Shaping a nanobody against phosphoribosylglycinamide formyltransferase

A methionine on a surface loop is the landmark of this site on phosphoribosylglycinamide formyltransferase, a purine biosynthesis enzyme, here from Alphaproteobacteria. With nearby leucines it forms a hydrophobic patch among polar and charged residues.

Target sequence: MATKIAVIISGEGSNLQALINACADKEFPANIVLVISNNPEANGLKKADAAGIQREIIYEDRHSTRESFDEEMTDYMKSAGIDLICLAGFMRLFSPKFVNDWQDKIINIHPSLLPAFKGLNVHSRVLKMGTMFSGCTVHFVRPDVDDGPILIQSVVPVLPNDSKETLGARVLAQEHIIYPMAVRWIAENRVKVVSCHTEIQGSIKQPHSVINPYENS

Starting nanobody: QVQLVESGGGLVQAGGSLRLSCAASESLDDSYTVGWFRQAPGPEREFVATIVFDKNIKYYRNSVKGRFTISRDNAKNTVYLQMNNMKPEDTAVYYCAAREGYFTNEVKDYKYWGQGTQVTVSS

Predicted complex (target, then binder):
């Protein structure tokens, strides 16, 4: 009945914890039944253990190709009956075959307003370029990195004297809000992928325009 | 163009330690992933350790976990491989490699390579 989720991590797993917290609500329409890490030292594995969730480690040196690694991952996920794959700080390239085999069943959260600032080192690049807004994006995964139909974005202001740490924390707080929202919409069967876009069914509201910096007068 | 220069190789007794250095010719920002690969007699280089600069995530080949430590010194544009409790099977030419982007253990995905440094562990 509830959507069965696998969460894939490489590190701290703060977004994994946010999804664990959301799934603790009995009315949330999804359950995390599997956590997979490509890093045996990922602190997110401890979060899975604390929540009593089955976790698996796939060791990089056991695989000479991306496809071989991804096949072991698929084996675990099919055995667990996974309906949705959520990336939470997964720092590894997928094979095109894996992405195509799981098309429209893999989502990621990226700490920028995609398509701006794809790739790594986002917050430093935002600060260097002087943009006045940043944020995060939940999107379906396609073969190209940080590319694919967008489900939801959250905007944050870039503030005077921000460091990559202060900006990163502000963005991360929004990640923890919108990632569970996106999972809920998918689990409620409200998301339709149309070419390179998504359509979200139900009572959806749009925000007004935002200005940064603004002046009270 | 990024140039990588390895140093610190040499002869060591089993159980001993060495520290390899990989100095970059220019500052590598947090978009980079730097790895150590090694080639023993045989056809292929194998992954040893990698550091993804973004979030400082480290990956190790299972046979070196607990014995080897990868680290970064930003001020010196240098990545280190501290190799402790070395074994004869660690004997190889060690290469430093760099790429922009996510972790990969595939040799073909790394754009910049050093010349290599020989490490020999005697029994």
């Amino acid at each position: 009945m509830a959507t069965k989720i696998a969460v894939i991590i490489s590190g701290e797993g703060s977004n994994l914890q946010a999804l664990i917290n959301a799934c603790a609500d009995k009315e949330f329409p999804a359950n995390i039944v599997l956590v997979i890490s490509n890093n045996p030292e990922a602190n997110g594995l401890k979060k899975a253990d604390a929540a009593g969730i089955q976790r698996e480690i796939i060791y990089e040196d056991r695989h000479s190709t991306r496809e071989s690694f991804d096949e072991e991952m698929t084996d675990y996920m099919k055995s667990a009956g996974i309906d949705l794959i959520c990336l939470a700080g997964f720092m590894r390239l997928f094979s095109p075959k894996f992405v195509n085999d799981w098309q429209d069943k893999i989502i990621n959260i990226h700490p920028s307003l995609l398509p701006a600032f794809k790739g790594l080192n986002v917050h430093s690049r935002v600060l260097k370029m002087g943009t006045m807004f940043s944020g995060c994006t939940v999107h379906f995964v396609r073969p190209d990195v940080d590319d694919g139909p967008i489900l939801i974005q959250s905007v944050v202001p870039v503030l005077p004297n921000d460091s990559k740490e202060t900006l990163g924390a502000r963005v991360l707080a929004q990640e923890h809000i919108i990632y569970p929202m996106a999972v809920r919409w998918i689990a409620e069967n409200r998301v339709k992928v149309v070419s390179c876009h998504t359509e979200i069914q139900g009572s959806i509201k749009q925000p007004h325009s935002v200005i940064n910096p603004y002046e009270n007068s | 163009q990024v140039q990588l220069v390895e140093s610190g190789g040499g002869l060591v007794q089993a159980g001993g330690s060495l520290r390899l250095s990989c100095a970059a010719s220019e500052s590598l920002d947090d978009s980079y992933t730097v790895g150590w690969f090694r080639q023993a007699p045989g056809p292929e280089r194998e992954f040893v350790a990698t550091i993804v600069f973004d979030k400082n995530i480290k990956y190790y080949r299972n046979s070196v976990k607990g014995r080897f430590t990868i680290s970064r010194d930003n001020a010196k544009n240098t990545v280190y491989l501290q190799m402790n409790n070395m074994k004869p099977e660690d004997t190889a030419v060690y290469y430093c490699a760099a790429r922009e982007g996510y972790f990969t253990n595939e040799v073909k995905d790394y754009k910049y390579w050093g010349q290599g440094t020989q490490v020999t562990v005697s029994s």

Numbering runs sequentially along each chain and follows no antibody scheme. Nobody has measured binding here: all structures and outcomes come from a structure prediction model.

At the start, the nanobody's CDR3 loop lays Y102 across target M91, R92, L93, L120 and V145, while its E106 and D109 pair with target R66. CDR2 stretches from target S10 and N39 to N121, and D30 in CDR1 forms a salt bridge with target K164.

What happens with D54Y/Y102A, which changes CDR2 and CDR3 together?

Result: The mutant is predicted to bind worse than the start. Y54 still touches target M91 and L120 but lacks the aspartate's hydrogen bond to the N121 backbone. A102 reaches only M91, giving up the rest of the tyrosine's broad footprint. Either substitution could be responsible.

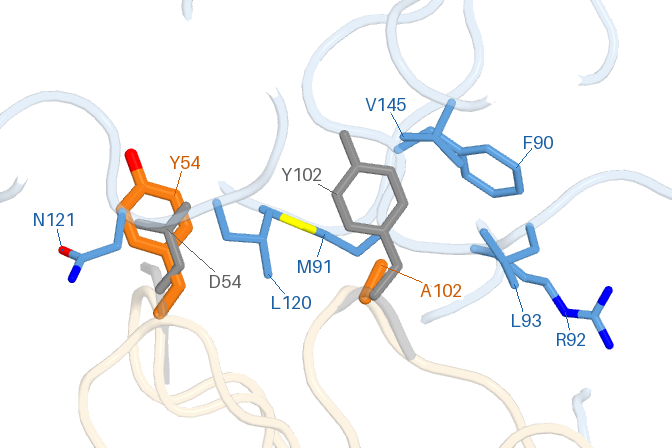
D54Y/Y102A beside target M91, R92, L93, L120 and N121, with old side chains gray, new ones orange and target residues blue. Here and below, any dashes link polar atoms that lie close in one sampled model; a bond that most other predictions lack is treated as absent in the text.

How does S31L in CDR1 fare?

Result: It comes out behind the start in the prediction. The serine only grazes target L120 and N121, whereas leucine rests against both and reaches R125. Added contact does not help, perhaps because this partly polar edge suits a small polar residue.

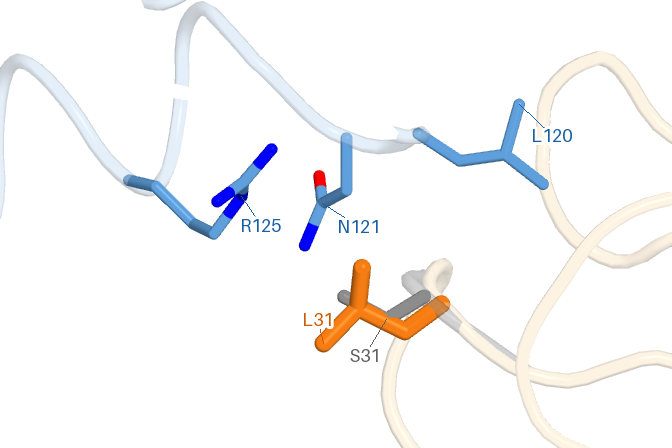
S31L with target L120, N121 and R125.

What about I57L in CDR2?

Result: This is a predicted gain, and it becomes the best design so far. Leucine keeps the contact with target S10 and adds M91, which binder K55 now touches too. Moving the branch farther from the backbone probably lets a side chain of the same size reach the hydrophobic methionine.

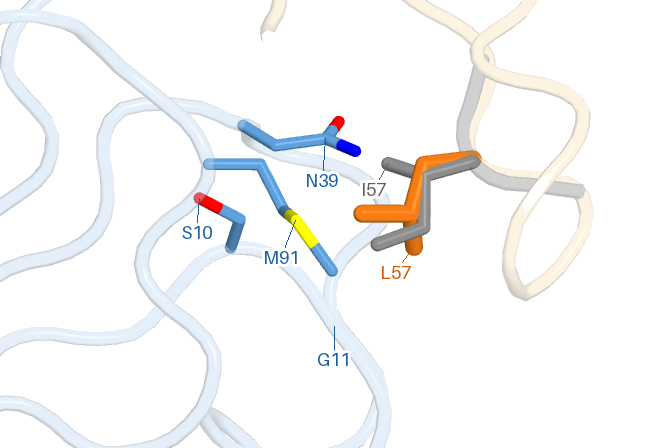
I57L with target S10, N39 and M91.

With L57 in place, what does F103Y do in CDR3?

Result: It is predicted to bind worse. Both rings lie against target E60, and both residues bond backbone to backbone with M91. Tyrosine adds a hydrogen bond to E60 and contact with R92. However, binder K55 leaves target M91, and binder E106 ends up near the similarly negative target E67, which may outweigh the additions.

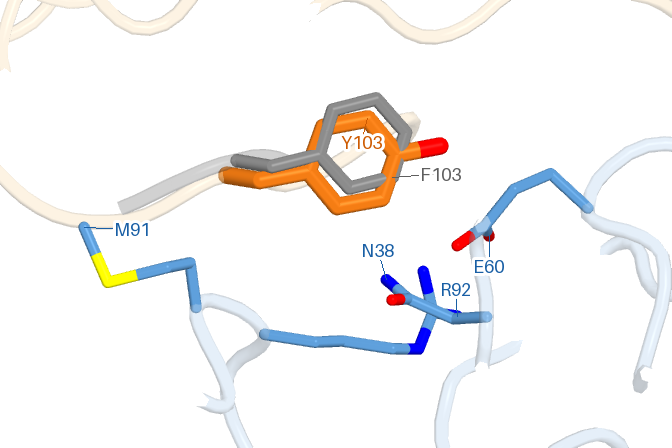
F103Y with target E60, M91 and R92.

How does the CDR2 and CDR3 pair D54L/K108T compare?

Result: The predicted loss is large. Beforehand, D54 touches target L120, and K108 sits near the positive charge of target R66. Removing that repulsion looks reasonable, but the mutant cannot be placed reliably on the target, so no contacts explain the drop or separate the substitutions.

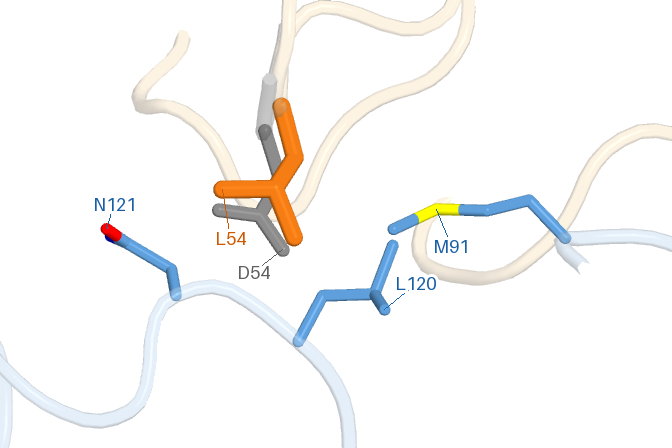
D54L with target M91, L120 and N121.

Does N105T in CDR3 make a difference?

Result: The prediction is essentially unchanged, and N105 stays. Threonine leans on target E60 where asparagine makes a hydrogen bond to its backbone. Binder D54 gains a bond to the target N121 backbone while binder K55 loses target M91, so the trades may cancel.

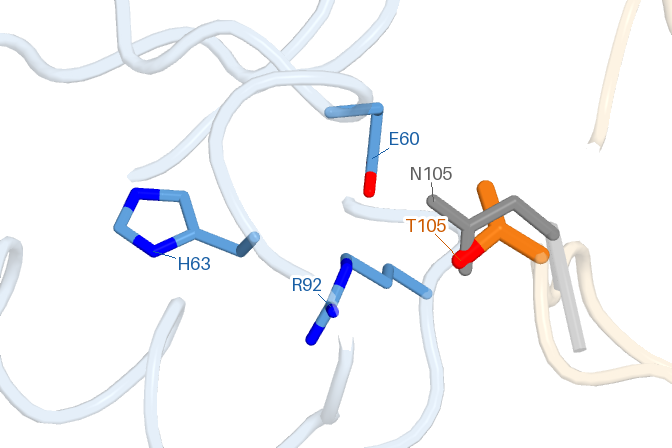
N105T with target E60, H63 and R92.

What if CDR2 carries D54N?

Result: The mutant comes out behind in the prediction. The neutral amide keeps target L120 and adds M91, but farther along the loop, binder L57 and Y59 both let go of target S10, and Y59 also loses N39. The aspartate may help seat the whole of CDR2.

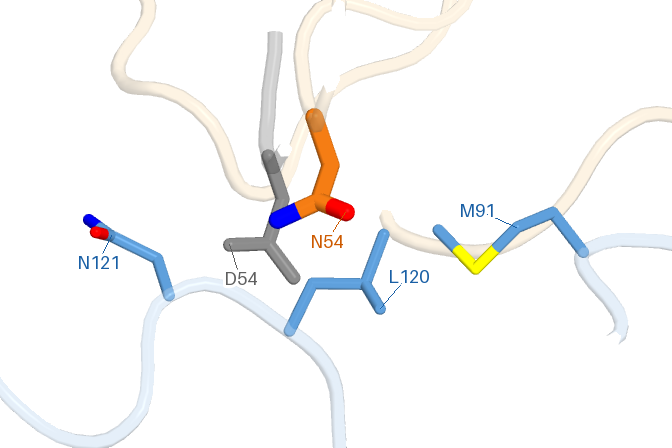
D54N with target M91, L120 and N121.

What does a negative charge do in CDR2, as L57D?

Result: It brings a predicted loss. Leucine lies against target S10 and M91, while aspartate only brushes M91. Binder K55, Y59 and Y102 shed contacts as well. A short, charged side chain is probably a poor partner for the methionine.

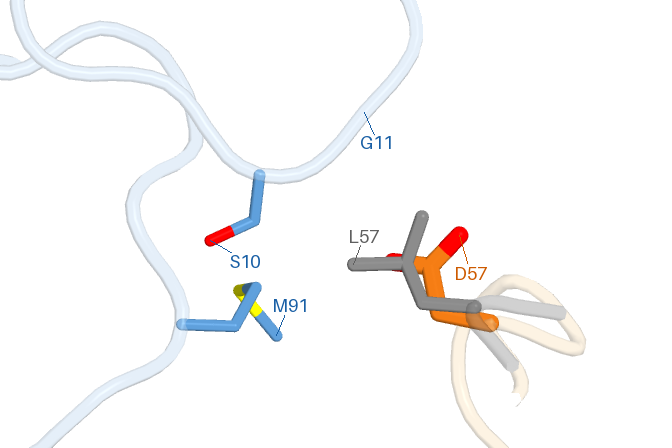
L57D with target S10, G11 and M91.

And Y59G, a little farther along CDR2?

Result: This mutant is predicted to bind worse. Tyrosine hydrogen bonds to target S10 and covers N38 and N39, whereas glycine makes no lasting contact. New backbone bonds elsewhere apparently cannot make up for the missing side chain, and glycine may also loosen the strand.

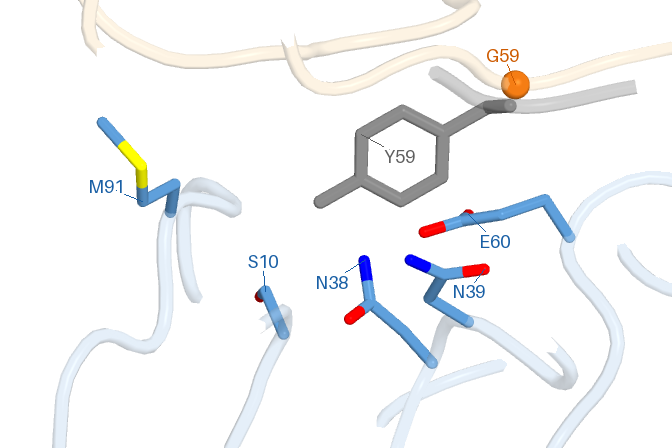
Y59G with target S10, N38 and N39.

What comes of V52I/F103L, in CDR2 and CDR3?

Result: The pair comes out ahead in the prediction and joins L57 in the best design so far. Valine hardly reaches target L120, while the longer isoleucine settles on M91. L103 retains the phenylalanine's contacts with target E60 and M91, touches R92 and adds a backbone-to-backbone bond with L93. Binder Y59 loses its bond to target S10. Better coverage of the methionine and closer backbone pairing are both plausible causes, and neither substitution is tested alone.

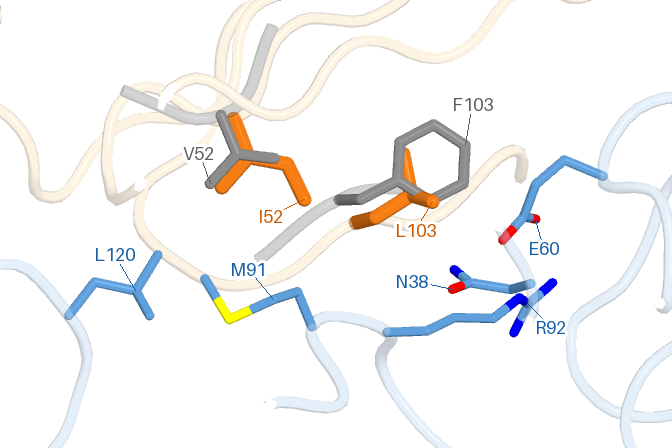
V52I/F103L with target E60, M91, R92 and L120.

On that background, how does Y59I do?

Result: It is predicted to bind better and is carried forward. The tyrosine, by now hydrogen bonded to target N38 and touching N38 and N39, gives way to an isoleucine touching only N39. Elsewhere, framework F47 meets target E60, binder T104 meets target R66, and binder N105 trades its bond with target E60 for one with R92. Binder E106 loses its salt bridge to target R66. A compact hydrophobic side chain may let the wider interface settle more favorably.

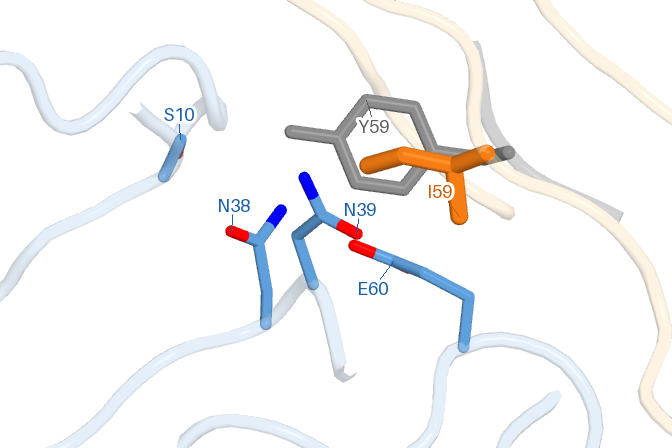
Y59I with target S10, N38, N39 and E60.

What is the effect of T104M in CDR3?

Result: The prediction shows a loss. Methionine touches target R66 and L93 just as threonine does. Although new hydrogen bonds appear elsewhere, its neighbors Y102 and L103 lose target R92, and L103 loses its backbone bond to L93. The longer side chain seems to disturb the pairing of the loops.

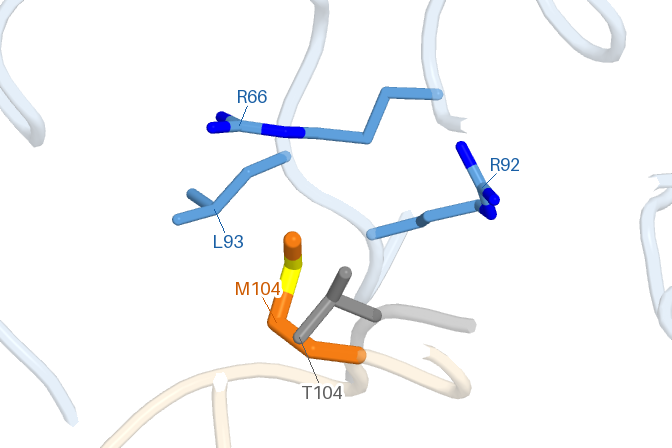
T104M with target R66, R92 and L93.

Where does S31F/D109N, in CDR1 and CDR3, land?

Result: It falls far behind in the prediction. S31 at this stage hydrogen bonds to the target L120 backbone, and phenylalanine replaces that bond with packing against G119, L120 and R125. Neutral N109 gives up the salt bridge to target R66 and scarcely touches it. Each substitution removes a polar interaction, and their shares of the loss are unknown.

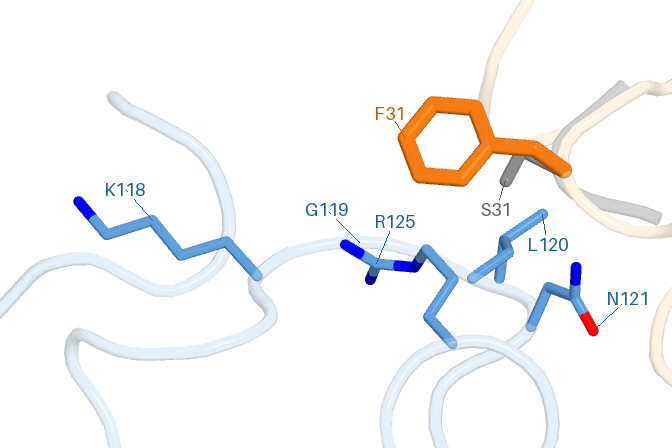
S31F with target G119, L120 and R125.

How does an aromatic ring fare in CDR2, as L57F?

Result: The mutant is predicted to bind far worse. Phenylalanine keeps the leucine's contacts with target S10 and M91 and adds N39, while binder T104 comes off target R66. The ring may be too bulky, but the contacts do not explain so large a drop.

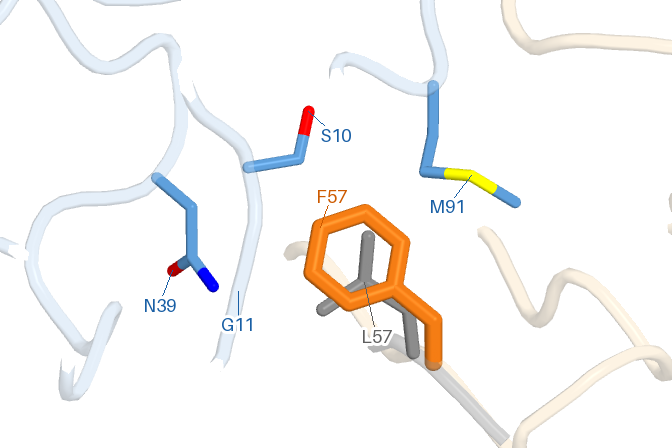
L57F with target S10, N39 and M91.

What does a positive charge do in CDR2, as I59K?

Result: It gives a large predicted loss. Isoleucine rests on target N39, but the lysine mutant has no dependable placement from which to read contacts. One possibility is that a long, charged side chain is costly to bury here.

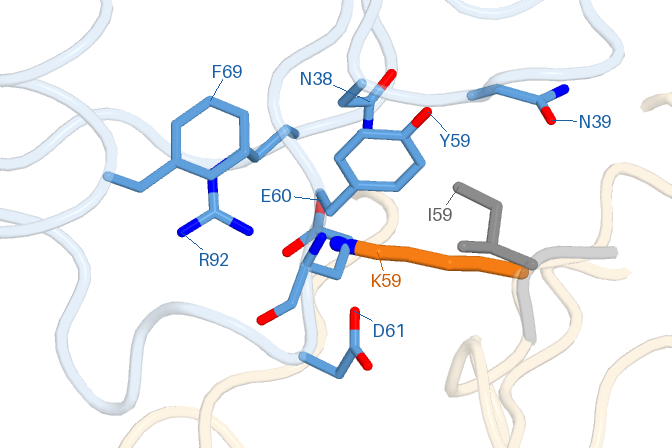
I59K laid onto the earlier design's pose, with target N38, N39, E60, D61 and R92.

The best design overall is V52I/I57L/Y59I/F103L. It is predicted to bind far better than the start, and its interface is modelled with confidence.

Final nanobody: QVQLVESGGGLVQAGGSLRLSCAASESLDDSYTVGWFRQAPGPEREFVATIIFDKNLKIYRNSVKGRFTISRDNAKNTVYLQMNNMKPEDTAVYYCAAREGYLTNEVKDYKYWGQGTQVTVSS

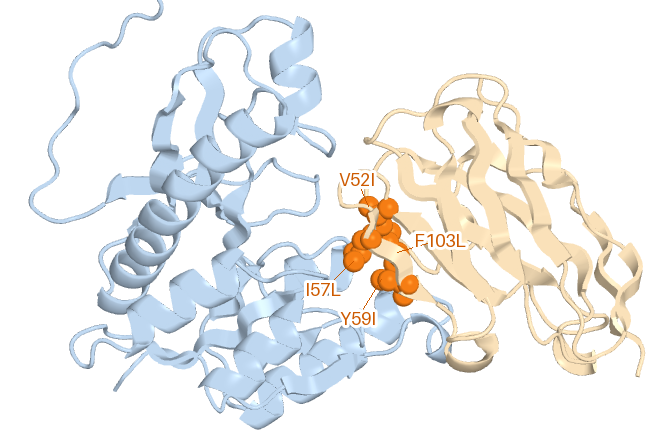
The final complex, with the target pale blue, the binder pale orange and the side chains that differ from the start as orange spheres.

Against this target, the predictions favor medium-sized aliphatic side chains in CDR2: I52 and L57 on target M91, and I59 on target N39. In CDR3 they favor a design with aromatic Y102 spread over target M91, R92, L93 and L120, L103 pairing its backbone with M91 and L93, and a compact T104 alongside. Polar contacts surround this core. Binder S31 and D54 bond to the backbone of target L120 and N121, and the acidic D30 and D109 pair with target K164 and R66. Binder position 105 accepts asparagine or threonine where tested.

The predictions disfavor bulk at binder position 31, asparagine at 54, aspartate or phenylalanine at 57, glycine or lysine at 59, tyrosine at 103 and methionine at 104. Keeping Y102 and D109 looks prudent, though each is replaced only in a double mutant. Several mutants add contacts and still come out behind in the prediction, so judge a side chain by how the whole interface sits around it.